Stepwise edits to a minibinder against a Rhodococcus VOC family protein

The target is a VOC family protein from Rhodococcus.

Target sequence: MKPSRVNAVVAVVDVDVDVAWYTTFFGRPADRHLPDLAEWRITGDVALQLVLDPYGAGSSMVALEVDGMVGVLADLEHHDIIPETIIDGTATITDPAGNRVRITALNP

Starting binder sequence: GFEEISEEIKETFQEEKEALKKMNLEERFKVYRKIKEKFLKKGKKEGISKDKVKQATTDQFVEVMAEIAEEEQ

In silico complex, binder last:
Amino acid sequence: MKPSRVNAVVAVVDVDVDVAWYTTFFGRPADRHLPDLAEWRITGDVALQLVLDPYGAGSSMVALEVDGMVGVLADLEHHDIIPETIIDGTATITDPAGNRVRITALNP
Amino acid sequence: GFEEISEEIKETFQEEKEALKKMNLEERFKVYRKIKEKFLKKGKKEGISKDKVKQATTDQFVEVMAEIAEEEQ
């Protein structure tokens, strides 16, 4: 088993609703936006995907490591994306489908 | 007006700077939210744009946190 790429898959009930939210979250439009899928490419080998999956919606969790965490979190809160918790340097945010996005500092 | 509130926001964050140095990330964001709520209420009473007050508060919080990070190097 030798994959060349990996994707973080986030299950949602309404792709367009979550696309709007993640556009604000990432501060840029999706790289791909289809009726049942949206994608933000993080690196050449890693992407975050929203997938229409009402069965799995709300059960996904993604962990993101960022540079300049204070600035990232302050910008998110400026746009009314407020973490539910900030515990031990981890901010946890809930998307519109109920999925969890965890944010930590890349270099604490 | 806005220039007065903007100056008060700056002064408030500068007054909190030494306390913020001793706080963890969660505590720092609680201070940020308390200050933001205070000045959003004051700005509303004075007829000042909510977006301007939000932007000024965010800018000063990021500024004071950057100053703290630089001083700890």

All structures and effects on binding described here are computed, and none is measured by experiment.

Step 1 makes F29L, Y32L and V62F in the starting binder. F29, on helix 2, lies against the target's L73, A74, E77 and I86, Y32 rests on target E77, and V62, on helix 3, grazes target G71 and A74. The combination is predicted to be strongly deleterious. No reliable bound arrangement emerges. Lost aromatic surface or crowding at position 62 could each be responsible.

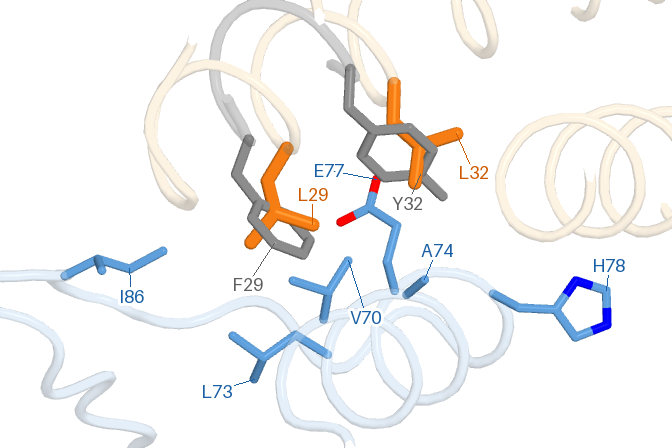
Binder edits F29L and Y32L near target L73, A74, E77 and I86, with old side chains gray, new ones orange and target residues blue, as in all close-ups. Dashes in these pictures mark polar contacts in a single prediction; the text counts only contacts that most of the models share.

Step 2 returns to the start with L25N, E26D and K36E, all on helix 2. L25 contacts the target's M69 and I86, E26 leans on I86, and K36 just reaches target E77. These edits too are predicted to be strongly deleterious, leaving the binder's placement uncertain. A polar asparagine on a greasy patch and a new negative charge near E77 are both plausible causes.

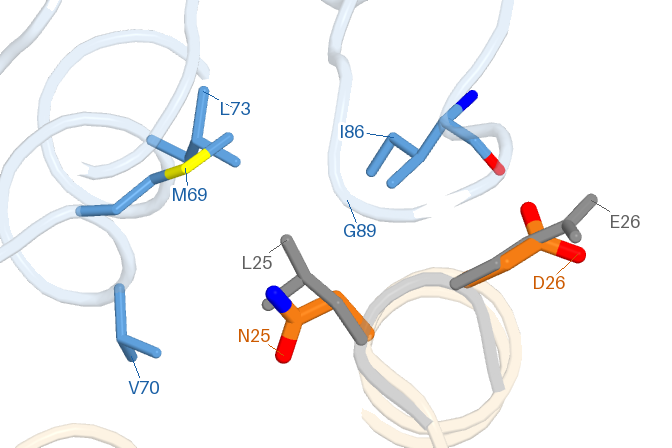
L25N and E26D, overlaid on the earlier design's pose, near target M69, V70, L73 and I86.

Step 3 makes L25F alone, replacing the leucine against target M69 and I86. The predicted effect is strongly deleterious, with no dependable docking. Phenylalanine is also hydrophobic, so its size or flat shape is the likelier problem.

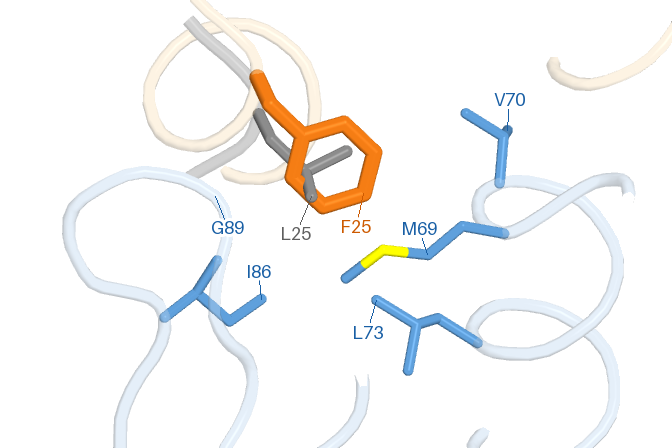
L25F near target M69, V70, L73 and I86.

Step 4 is F29T, at the ring that spans target L73, A74, E77 and I86. By itself, this edit is predicted to be strongly deleterious, and the complex is no longer modelled with confidence. A small, partly polar threonine probably cannot cover the surface between the target's helix and its strand residue I86.

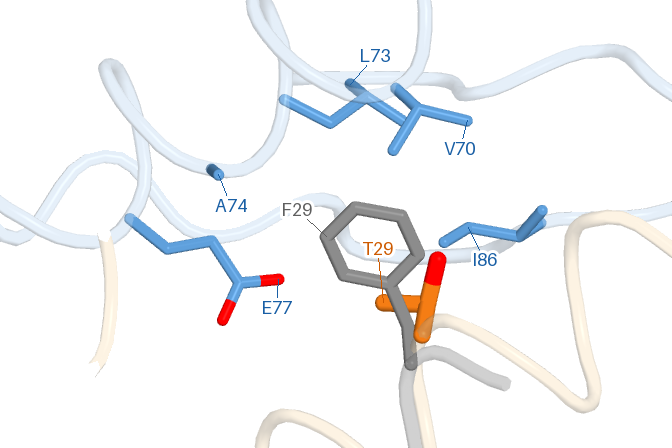
F29T near target L73, A74, E77 and I86.

Step 5 pairs R33F with F61A. Binder R33 forms a salt bridge with target E77, and F61, on helix 3, sits against target V70. The pair is predicted to be strongly deleterious and gives no trustworthy pose. A charge pair and a hydrophobic contact are removed together, so their costs cannot be separated.

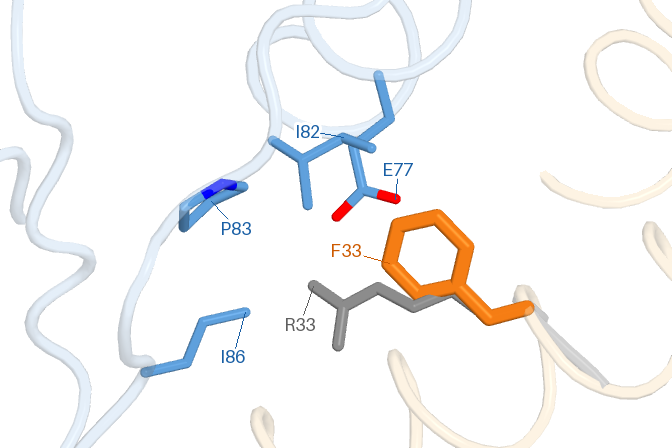
R33F, overlaid on the earlier design's pose, near target E77, I82, P83 and I86.

Step 6, still from the start, makes Y32R, where the tyrosine lies against target E77. The edit is predicted to be beneficial, and this design becomes the running best. R32 forms a salt bridge with E77 and a hydrogen bond to the backbone of target A74. The gain likely comes from giving the acidic side chain a positive partner in place of a neutral ring.

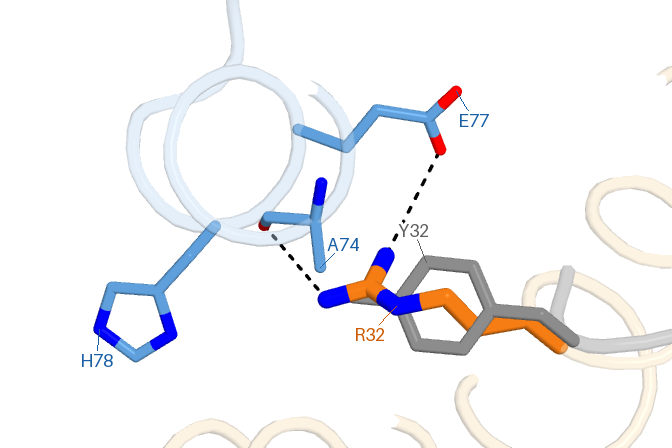
Y32R near target A74, E77 and H78.

Step 7 tries R32K and T58S on the new running best. R32 holds target E77 and the A74 backbone, while T58, on helix 3, touches and hydrogen-bonds to target H78. Together they are predicted to be deleterious and are dropped. K32 keeps the salt bridge but not the backbone bond, and S58 loses H78 and only skims A74. Binder R33 and K36 gain contacts with E77 as F29 loses its own. Extra charge pairing apparently does not make up for the losses, though neither edit is isolated.

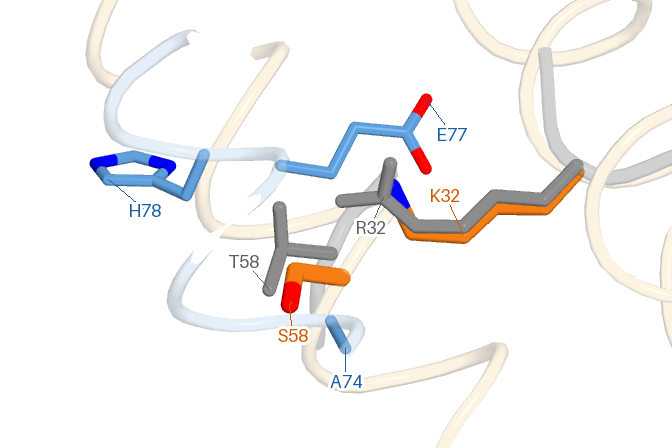
R32K and T58S near target A74, E77 and H78.

Step 8 combines R28Q on helix 2 with D51E on helix 3. Neither old residue has a lasting contact with the target. The prediction is that the pair is beneficial, and both edits join the running best. Q28 stays clear of the target, while E51 hydrogen-bonds to target H78, plausibly because glutamate reaches farther than aspartate. R28Q may still contribute. Binder T58 also settles against target A74, and R32 loses its bond to the A74 backbone, which therefore seems dispensable.

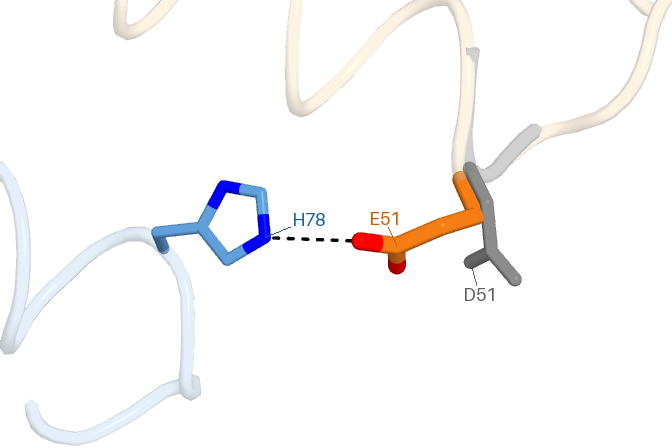
D51E near target H78.

Step 9 makes E7A, Q55T and T57A. Binder Q55 rests against target H78, whereas E7 on helix 1 and T57 on helix 3 make no consistent target contact. The set is predicted to be beneficial, and all three are carried forward. T55 only brushes H78 and neither alanine engages the target, so the contacts do not explain the gain. Alanine's preference for helices could play a part.

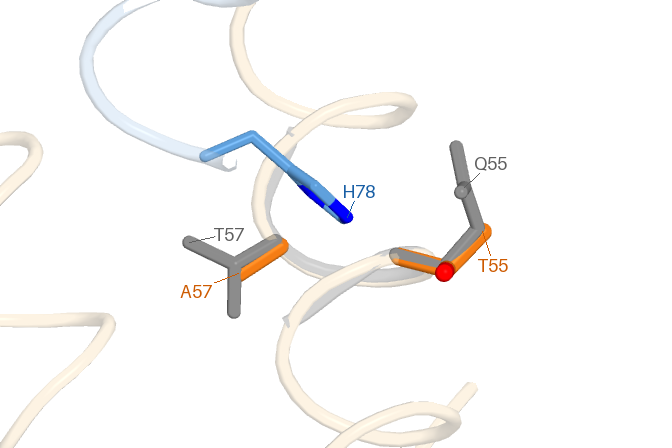
Q55T and T57A near target H78.

Step 10 is E26F, changing the glutamate that leans on target I86. It is predicted to be strongly deleterious, so E26 stays. F26 still touches I86, but binder F29 loses a contact with target V70 that it makes in the running best. The bulky ring may shift how helix 2 sits, although this small change in contacts hardly accounts for so large an effect.

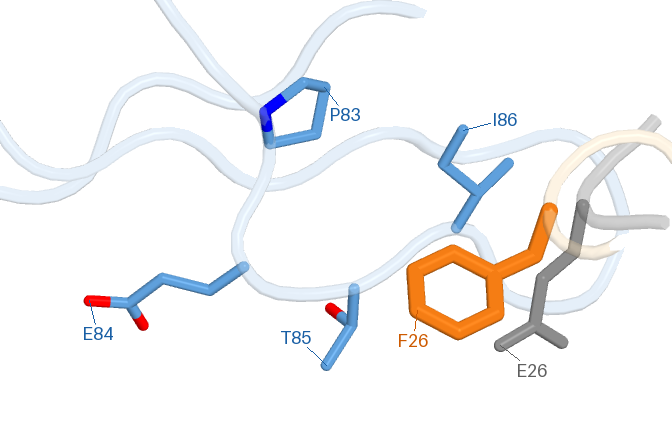
E26F near target P83, E84, T85 and I86.

Step 11 tests K54R on helix 3. The lysine lies along target H78, hydrogen-bonds to its backbone and forms a salt bridge with D80 in the adjoining loop. Arginine here is predicted to be deleterious and is not kept. It makes the same contacts, which leaves the cause unclear. Lysine's compact charged tip may simply fit better.

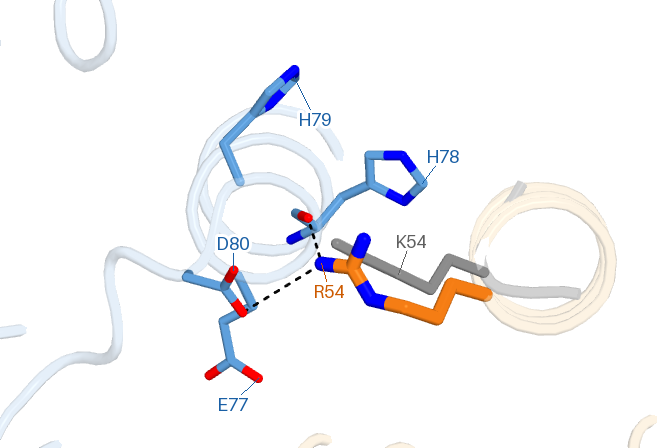
K54R near target E77, H78, H79 and D80.

Step 12 makes K36M, at a binder lysine that only grazes target E77. This edit is predicted to be beneficial and enters the running best. M36 has no persistent target contact, so the interface offers no direct explanation. With binder R32 and R33 already paired to E77, another positive charge may be surplus, and methionine suits a helix well.

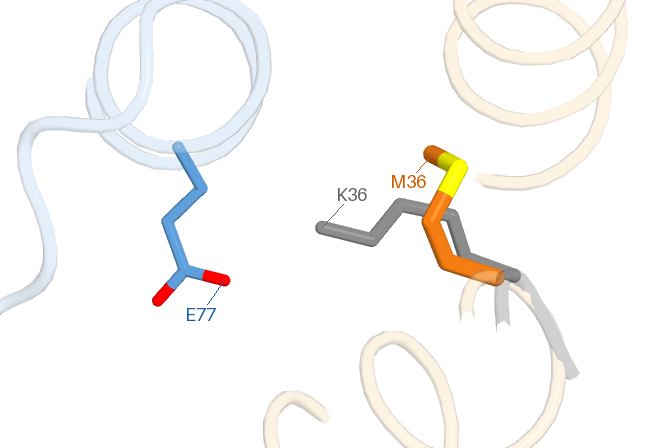
K36M near target E77.

Step 13 applies L25F to the current running best, in which L25 still contacts target M69 and I86. The edit is predicted to be deleterious, though less severely than in step 3, and leucine is retained. This time the binder docks, with F25 against M69 and target V70 but away from I86. Both results suggest that the ring fits this spot less well than a branched leucine.

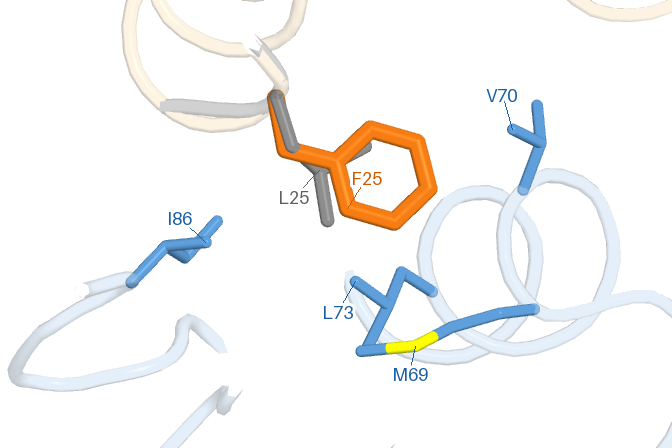
L25F near target M69, V70, L73 and I86.

Step 14 combines R33V and K54P. Binder R33 pairs with target E77, and K54 holds target H78 and D80. A strongly deleterious effect is predicted, with no credible bound pose, and both edits are discarded. Each removes a salt bridge, and proline may also distort helix 3. Their separate shares are unknown.

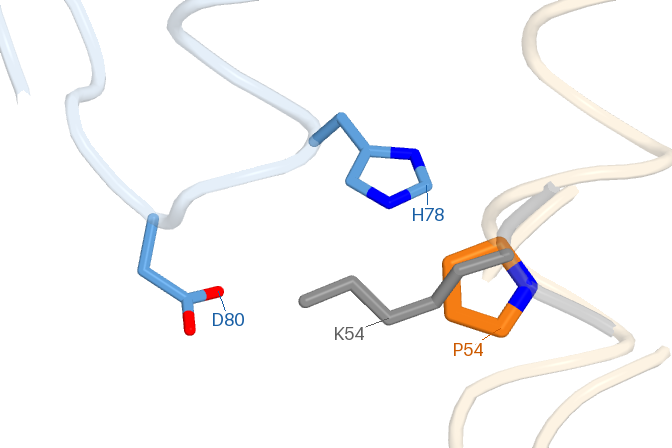
K54P, overlaid on the earlier design's pose, near target H78 and D80.

Step 15 makes F29Y, R32E and K54A. F29 covers target V70, L73, A74, E77 and I86, R32 pairs with E77, and K54 engages target H78 and D80. The three together are predicted to be strongly deleterious and are set aside. Y29 keeps L73 and I86 and reaches target P83, but leaves the other residues. E32 puts a negative charge beside E77, and A54 scarcely reaches H78. Elsewhere in the binder, T58 loses its hydrogen bond to H78, F61 moves from A74 to V70, and L25 picks up L73. Charge repulsion and lost polar anchors probably contribute, but no single edit can be blamed.

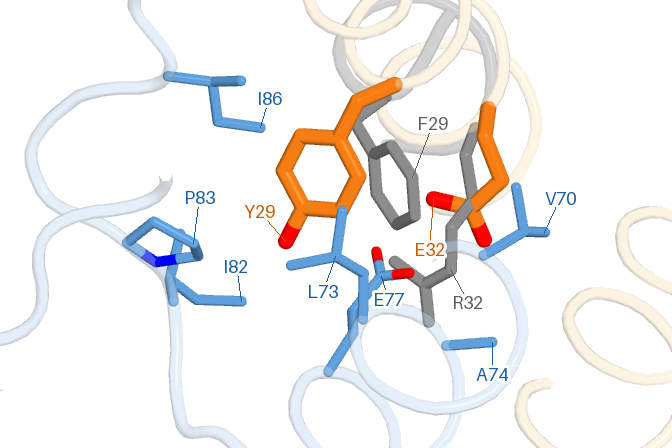
F29Y and R32E near target L73, A74, E77, P83 and I86.

Step 16 is F61V, on a helix 3 ring that lies against target A74 in the running best. The change is predicted to be strongly deleterious, and the binder has no well-defined placement. Valine is probably too short to reach the target helix and favors helices less. The result also fits step 5, which included alanine here.

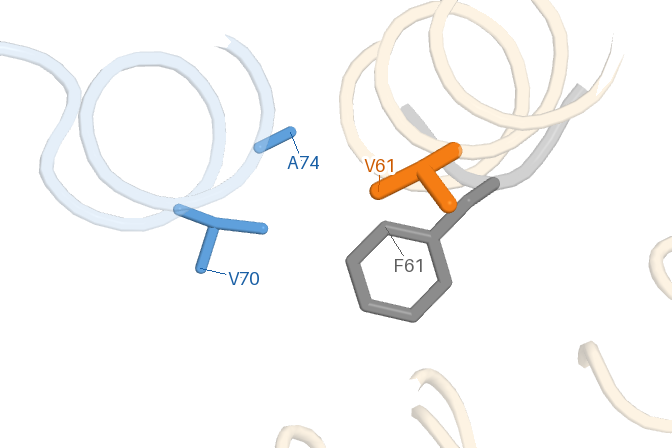
F61V near target V70 and A74.

The overall best is the design from step 12, carrying E7A, R28Q, Y32R, K36M, D51E, Q55T and T57A. It is predicted to bind far better than the start, with a confidently modelled interface.

Final binder sequence: GFEEISAEIKETFQEEKEALKKMNLEEQFKVRRKIMEKFLKKGKKEGISKEKVKTAATDQFVEVMAEIAEEEQ

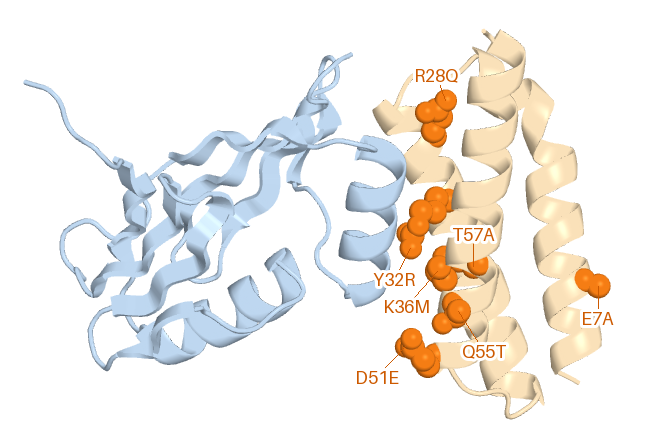
The whole final complex, with the target pale blue, the binder pale orange and side chains that differ from the start as orange spheres.

The predictions favor a binder that covers the target's hydrophobic patch of M69, V70, L73, A74 and I86 with well-fitted side chains. Binder F29 spans much of it, F61 meets A74, M65 meets V70, and L25 bridges M69 and I86, with E26 also resting on I86. Smaller residues at 29 or 61 are disfavored, as is phenylalanine at 25 or 26.

Beside that patch, the predictions favor positive partners for target E77, supplied by binder R32 and R33, and lysine over arginine at 54 for target H78 and D80. H78 also takes hydrogen bonds from binder E51 and T58. Support for R33, E51 and T58 comes only from their contacts and from combined edits. On the same limited evidence, it seems best to avoid an acid facing E77, a proline at 54 and the loss of these salt bridges. Extra positive charge is not always favored, since methionine outperforms lysine at 36 in the predictions.